Designing a minibinder against bacterial tRNA pseudouridine synthase A

Target sequence: MPNVKLVLEYDGSNFCGWQYQPKMRTVQGEVERALKILLKEKVGLYVAGRTDAGVHAYGQISNFHTTVAVDTQIMPRKLNGILPHDVVVKEAEIVPEAFHARYDAVSRQYVYVLSRHPVAVGRGYAYFCKFPLDLEEMKSAALHFLGEHNYRAFCCSSTEDPHYLSRVEMIQWEDNGEKILLRVRANRFLRNMVRIMVGTLINVGRGALPASEIPVILASQKRVEAGYTAPPHGLFLEKVLYPESATSFARDALRDATPEEEAGALEAELAVDVN

Starting binder sequence: MKVKVNDPKGELSEEEIKRAIEVSEQIIEEYNLKSVTVIRGGKAAVFETKDGNTFATLLTIAEMAELVQ

Here is the predicted structure of the unmutated complex.
């Protein structure tokens, strides 16, 4: 049975998240509706990462099985002709029948975008924090998130998870003069995890929380000890990663972080400024 | 060049520290970085670009050496 992988971009502003909900506008609902129209077949989507209401994506991965013969070279254009403008199919690919977008993914990468100044144009894609922020203190504090930890303190209340372990593999800070970008890559993220991490780091940056408290908060396993949940409009699911070596991962990240032609191309692709 | 080996728990031998410094200096040259800081007993590193951007990742000293081979 053909298995089709989609690469999706979406503006989350007018969605109640990825996950289908009756009577709610969701990304899953719109994509499944477009697929039913195109294929004349009801299909179920699997997804690499469920995004919250208002959260954006540059590179969400989804897959579905179909009985219909598909031409994946033209499928994105056909789907984009049906979909609302705030969801775009970037790519479609036939994948092995056993491929699963969620279970085969080894990591997800998010970027959270802070604005140093108030913005009107593009305000839906960056969070302006009114407090002056000590970025060096925030960078220092964020190192405590690197590695495998119990992230219960950085998870909204959920009793359905079997455990709260996550392995944060990469943390990257970028300042392009107008915006501060925090990238986090991990094998999995708990609900609201990046947004709570950002809210906690903002408390460090504004001087309300010492950086040394991050390990204490992690050890507490109590949501109340962490910071507020930062707004969803600053958060983007940037990409989903499938098996690669630690060396290949680090080499690619170093090239993306340095000001080379390849790094500039990636920044343009992931730009939070819609000019 | 700025290399730091931050090992407060004393998990690295003098030979491992020397190796971490040598590899970090090679990485700075290859990737034109401002600095490299080895942390977590040689199991993670922080890379800083000359314009102040930072990248921290889980890498062993042996894996760091692969970046410059």
């Amino acid at each position: 049975m053909p298995n089709v992988k989609l690469v999706l971009e979406y503006d989350g502003s007018n969605f109640c998240g990825w996950q289908y909900q009756p009577k709610m506008r969701t990304v899953q609902g719109e994509v499944e509706r477009a697929l039913k129209i195109l294929l004349k077949e009801k299909v179920g989507l699997y997804v690499a990462g469920r995004t919250d209401a208002g959260v954006h994506a540059y590179g969400q991965i989804s897959n579905f099985h179909t009985t219909v013969a598909v031409d994946t070279q033209i499928m994105p254009r056909k789907l984009n002709g049906i979909l609302p403008h705030d969801v775009v199919v970037k790519e479609a690919e036939i994948v092995p029948e056993a491929f699963h977008a969620r279970y085969d993914a080894v990591s997800r990468q998010y970027v959270y975008v802070l604005s140093r100044h108030p913005v009107a144009v593009g305000r839906g894609y960056a969070y302006f924090c009114k407090f002056p922020l000590d970025l060096e203190e925030m960078k220092s504090a964020a190192l405590h998130f690197l590695g495998e930890h119990n992230y219960r303190a950085f998870c909204c209340s959920s009793t359905e998870d079997p455990h709260y372990l996550s392995r944060v593999e990469m943390i990257q800070w970028e300042d392009n003069g107008e915006k501060i970008l925090l990238r986090v890559r991990a094998n999995r993220f708990l609900r609201n995890m990046v947004r709570i991490m950002v809210g906690t780091l903002i408390n460090v940056g504004r001087g309300a929380l010492p950086a040394s408290e991050i390990p204490v908060i992690l050890a507490s396993q109590k949501r109340v000890e962490a910071g507020y949940t930062a707004p969803p409009h600053g958060l983007f699911l940037e990409k989903v990663l499938y098996p690669e070596s630690a060396t290949s991962f680090a080499r690619d990240a170093l090239r993306d972080a340095t000001p080379e032609e390849e790094a500039g191309a990636l920044e343009a692709e992931l730009a939070v400024d819609v000019n | 060049m700025k290399v730091k080996v931050n090992d407060p728990k004393g998990e690295l031998s003098e030979e491992e520290i020397k190796r971490a410094i040598e590899v970090s200096e090679q990485i700075i040259e290859e990737y034109n970085l401002k600095s490299v800081t080895v942390i977590r007993g040689g199991k993670a590193a922080v890379f800083e670009t000359k314009d102040g951007n930072t990248f921290a990742t889980l890498l062993t000293i042996a894996e760091m050496a692969e970046l410059v081979q």

All structures and binding effects described here are predicted by computation rather than measured in a laboratory.

1. Q: Binder Thr54, in strand 4, rests against target Lys139 and shares a backbone hydrogen bond with Trp173. What does T54D do?

A: It is predicted to destabilize the complex, so the starting design stays. Asp54 keeps both contacts and adds a salt bridge to Lys139, while binder Thr57 gains contact with target Met170. The salt bridge may not repay the loss of threonine, whose β-branched side chain suits a strand much better than aspartate does.

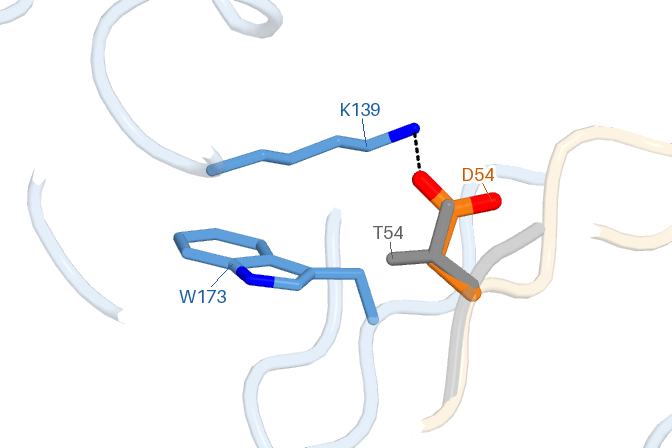
T54D beside target Lys139 and Trp173, with the old side chain in gray, the new one in orange and target residues in blue. The close-ups each come from a single predicted structure, whose polar contacts are dashed; the description keeps to bonds found in a majority of the models.

2. Q: Binder Leu58, also in strand 4, nestles against target Leu146, Gly147, Arg167 and Glu169, and pairs with the Glu169 backbone. How does L58H fare?

A: The variant is predicted to bind far worse and is dropped. It cannot be placed reliably on the target, so its contacts are unknown. A flat, polar ring is probably a poor substitute for leucine's branched hydrocarbon here.

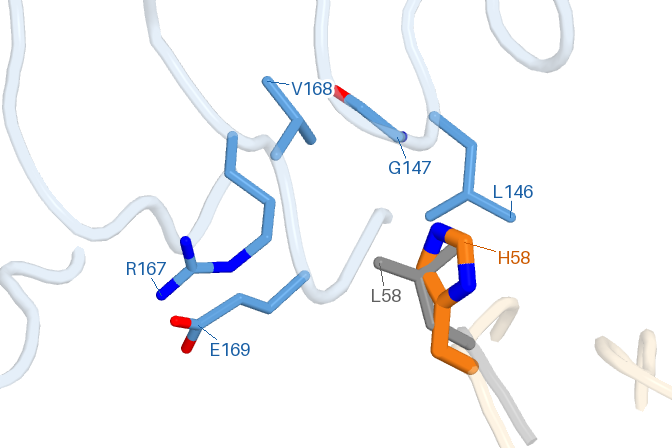
L58H with target Leu146, Gly147, Arg167, Val168 and Glu169.

3. Q: Binder Glu63, in helix 2, only grazes target Ala246 and Thr247. What follows from E63N?

A: Predicted binding is about the same, and Glu63 stays. Asn63 brushes the same residues, which suggests that the charge matters little at this edge of the interface.

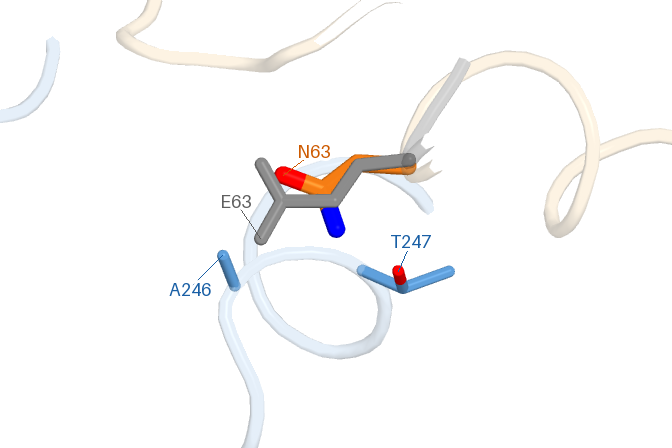
E63N near target Ala246 and Thr247.

4. Q: Binder Val46, in strand 3, leans on target Leu143. What happens with V46A?

A: This variant is predicted to bind worse, so valine is retained. Ala46 hardly reaches Leu143, and the loss of hydrophobic contact is the likely cost.

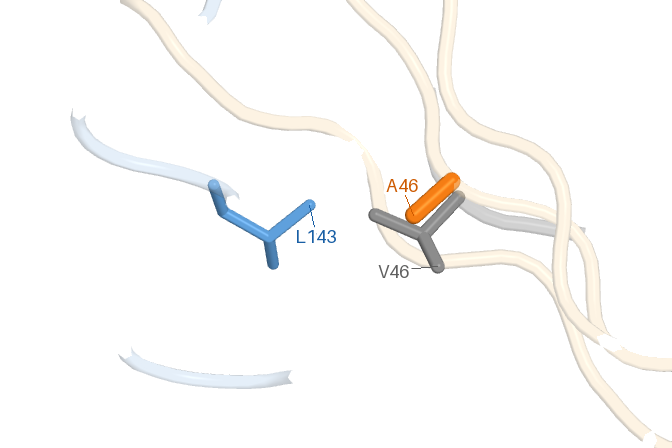
V46A beside target Leu143.

5. Q: L58A shortens the binder leucine that lies against target Leu146, Gly147, Arg167 and Glu169. What is the effect?

A: The mutation is predicted to destabilize the complex greatly and is discarded. No dependable bound structure emerges. Taken with the histidine result, this suggests that the position needs both bulk and nonpolar character.

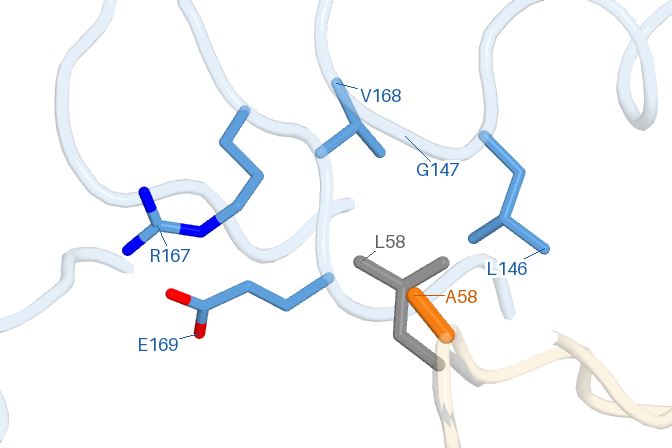
L58A with target Leu146, Gly147, Arg167, Val168 and Glu169.

6. Q: Binder Phe55, in strand 4, touches target Met170, Ala250, Ala253 and Leu254. How does F55L compare?

A: It is predicted to stabilize the complex, and this variant becomes the best design so far. Leu55 keeps Met170, Ala253 and Leu254, gives up Ala250 and reaches target Gln172. A smaller aliphatic side chain may fit between the target's strand and helix more easily than a rigid ring.

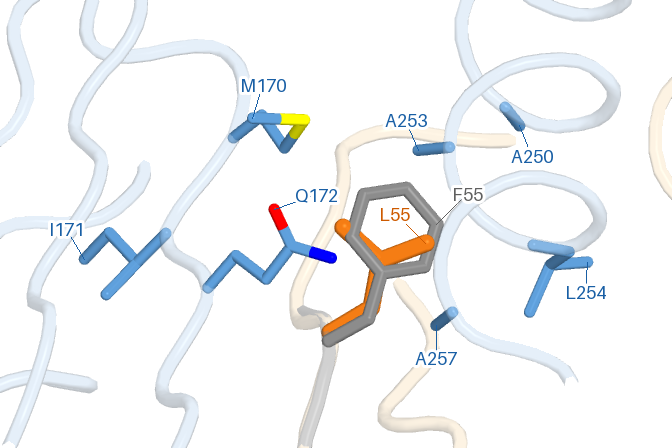
F55L among target residues including Met170, Gln172, Ala250, Ala253 and Leu254.

7. Q: Binder Thr57, in strand 4, hydrogen-bonds to the backbone of target Glu169. What does T57E do?

A: The variant is predicted to bind better, so T57E is carried forward with F55L. Glu57 lies along target Met170, Ser248 and Phe249 and hydrogen-bonds to the backbone of Phe249 and Ala250. These two residues begin a helix, where free backbone NH groups welcome a carboxylate, which probably explains the gain. Meanwhile, binder Leu55 trades target Ala253 and Leu254 for Phe249 and Ala250, and binder Leu59 loses target Ala246.

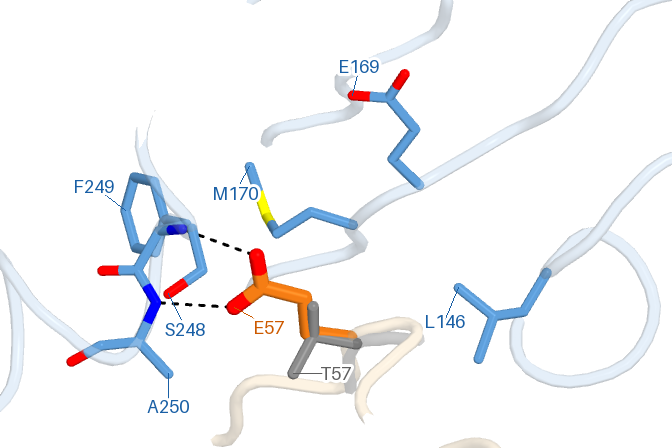
T57E with target residues including Glu169, Met170, Ser248, Phe249 and Ala250.

8. Q: With F55L and T57E in place, binder Thr54 still meets target Lys139 and the Trp173 backbone. How does T54D fare in this setting?

A: Again it is predicted to destabilize the complex, and Thr54 stays. Asp54 keeps those contacts and forms the salt bridge to Lys139, but also sits near the negative charge of target Glu136. Repulsion may contribute here, though aspartate's poor fit to a strand would account for both results.

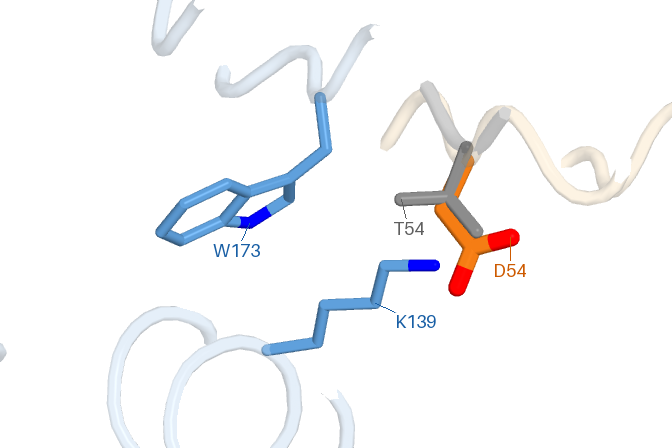
T54D beside target Lys139 and Trp173.

9. Q: Binder Glu25, in helix 1, has no lasting contact with the target. What comes of E25L?

A: Predicted binding hardly changes, and the mutation is not kept. Leu25 just skims target Leu270, probably burying too little surface to matter.

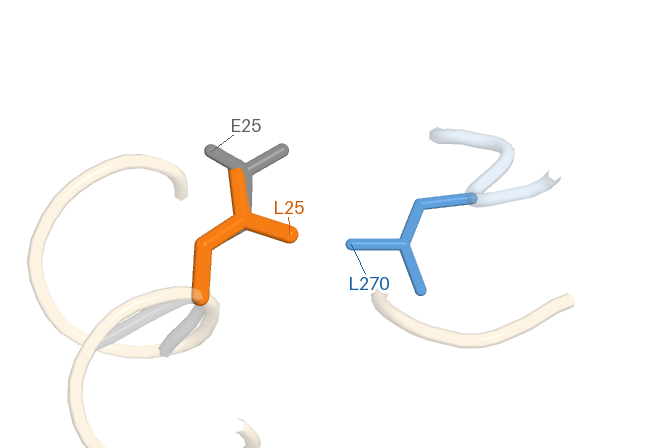
E25L near target Leu270, with the old binder superimposed on the new pose.

10. Q: Binder Leu55 now contacts target Met170, Gln172, Phe249 and Ala250. What does L55I do?

A: This variant is predicted to bind better and becomes the best design so far, with Glu57 retained. Ile55 keeps Gln172, Phe249 and Ala250 and exchanges Met170 for target Leu254. Isoleucine plausibly combines a compact aliphatic shape with β-branching that steadies the strand.

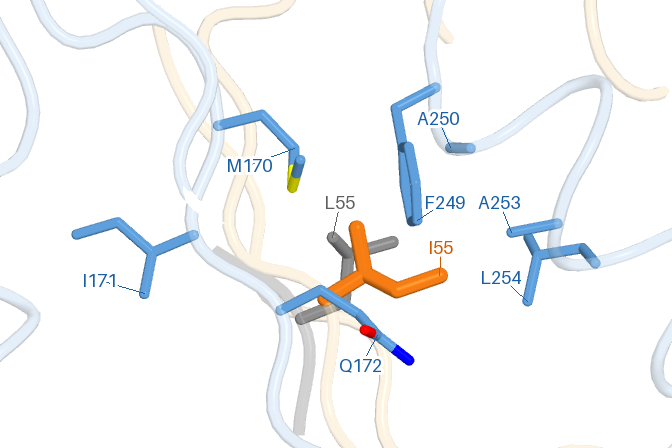
L55I among target residues including Met170, Gln172, Phe249, Ala250 and Leu254.

11. Q: Binder Leu33 sits in a loop against target Leu254. What happens with L33I?

A: The mutation is predicted to destabilize the complex severely, so Leu33 remains. Ile33 makes no consistent target contact, and the binder shifts. Binder Tyr31 and Phe47 lose target Leu254, and Phe47 also loses Ala250. New contacts link binder Arg40 to target Leu146, binder Glu57 to target Arg185 by a salt bridge, and the backbone of binder Glu66 to that of target Glu244. These apparently cannot make up for the disrupted hydrophobic cluster.

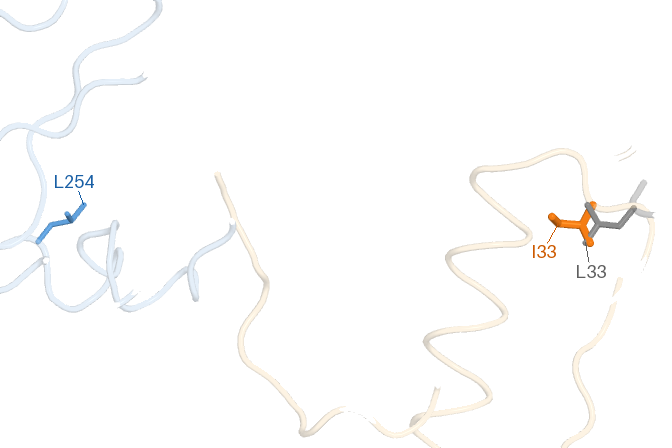
L33I beside target Leu254.

12. Q: L33F puts an aromatic ring in place of the same binder leucine touching target Leu254. How does it compare?

A: It too is predicted to bind far worse and is set aside. Phe33 still touches Leu254, and binder Glu57 gains a hydrogen bond to target Ser248. However, binder Phe47 loses target Leu254, and binder Leu67 loses target Ala250. The ring may crowd its neighbors, and both substitutions point to a need for leucine's particular shape.

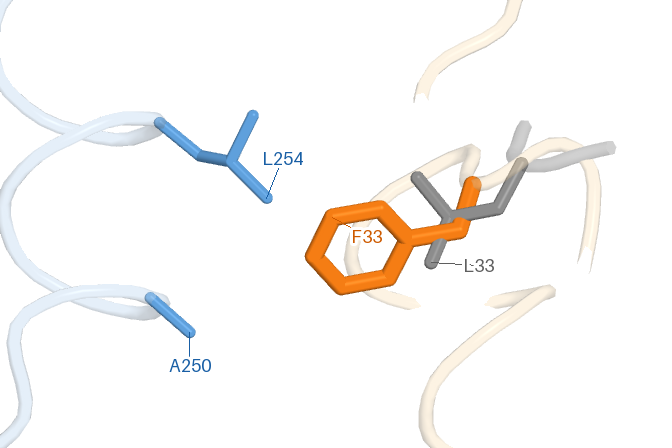
L33F with target Ala250 and Leu254.

13. Q: In the best design so far, binder Glu66 in helix 2 only brushes target Arg251. What is the effect of E66Y?

A: The predicted stability of the complex is essentially unchanged, and Glu66 stays. Tyr66 makes glancing contact with target Arg255, while binder Phe47 loses target Leu254. Neither side chain at position 66 seems engaged enough to contribute much.

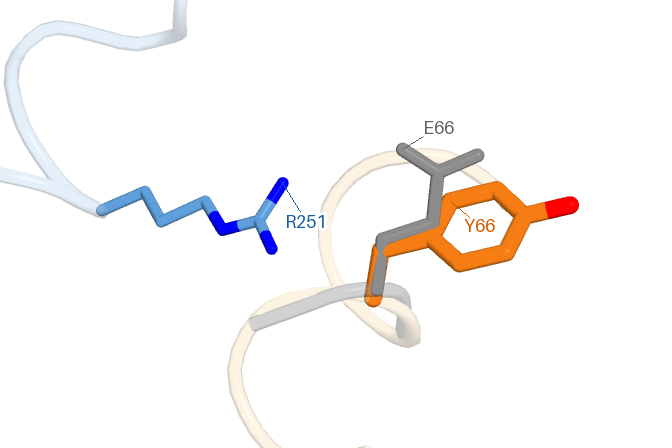
E66Y near target Arg251.

14. Q: Binder Ala56, in strand 4, shares a backbone hydrogen bond with target Ile171. What does A56L do?

A: It is predicted to destabilize the complex markedly, so alanine is kept. Leu56 preserves that bond and reaches target Leu143, and binder Thr54 gains a hydrogen bond to target Lys139. Yet binder Gly52 and Asn53 lose their hydrogen bonds to target Lys139 and Asp175, respectively, and binder Ile55 loses target Ala250. The added bulk likely pries part of the strand away.

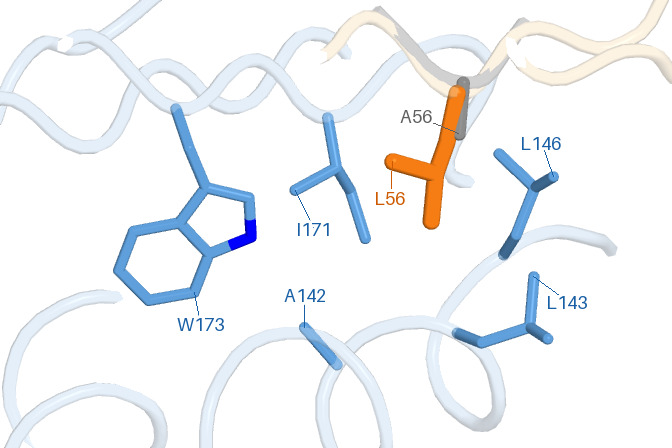
A56L among target Ala142, Leu143, Leu146, Ile171 and Trp173.

15. Q: Binder Arg40, in a loop, hydrogen-bonds to the backbone of target Leu143 and Leu146. How does R40A fare?

A: The variant is predicted to bind about as well, and Arg40 stays. Ala40 has no persistent contact with the target. Arginine's hydrogen bonds may only just repay the cost of immobilizing a long side chain and stripping away its water.

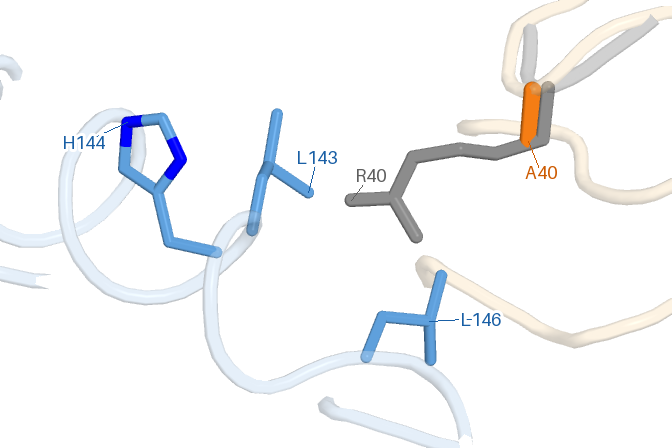
R40A near target Leu143, His144 and Leu146.

The best design overall carries F55I and T57E. It is predicted to bind far better than the starting design, and its interface is modelled with confidence.

Final binder sequence: MKVKVNDPKGELSEEEIKRAIEVSEQIIEEYNLKSVTVIRGGKAAVFETKDGNTIAELLTIAEMAELVQ

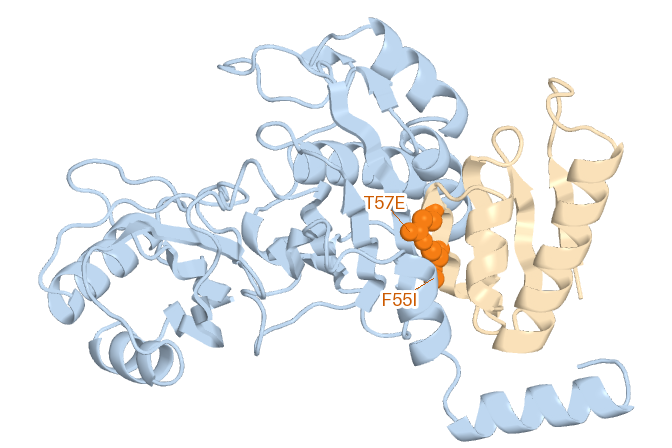
The final complex, with the target in pale blue, the binder in pale orange and the changed side chains, Ile55 and Glu57, as orange spheres.

The predictions favor a binder whose strand 4 pairs with the target's strand, joining the backbones of binder Thr54, Ala56 and Leu58 to target Trp173, Ile171 and Glu169. Along this binder strand, they favor threonine at 54, a compact aliphatic residue at 55 (isoleucine is the best of those tried), a small side chain at 56, glutamate at 57 to cap the target helix, and leucine at 58. Nearby, they favor binder Val46 over alanine, and binder Leu33 clustered with Tyr31 and Phe47 around target Leu254.

The changes to avoid in the binder are aspartate at 54 despite its salt bridge, added bulk at 56, a small or polar residue at 58, and a different hydrophobic shape at 33. The mutations tried at binder positions 25, 40, 63 and 66 make little difference to predicted binding.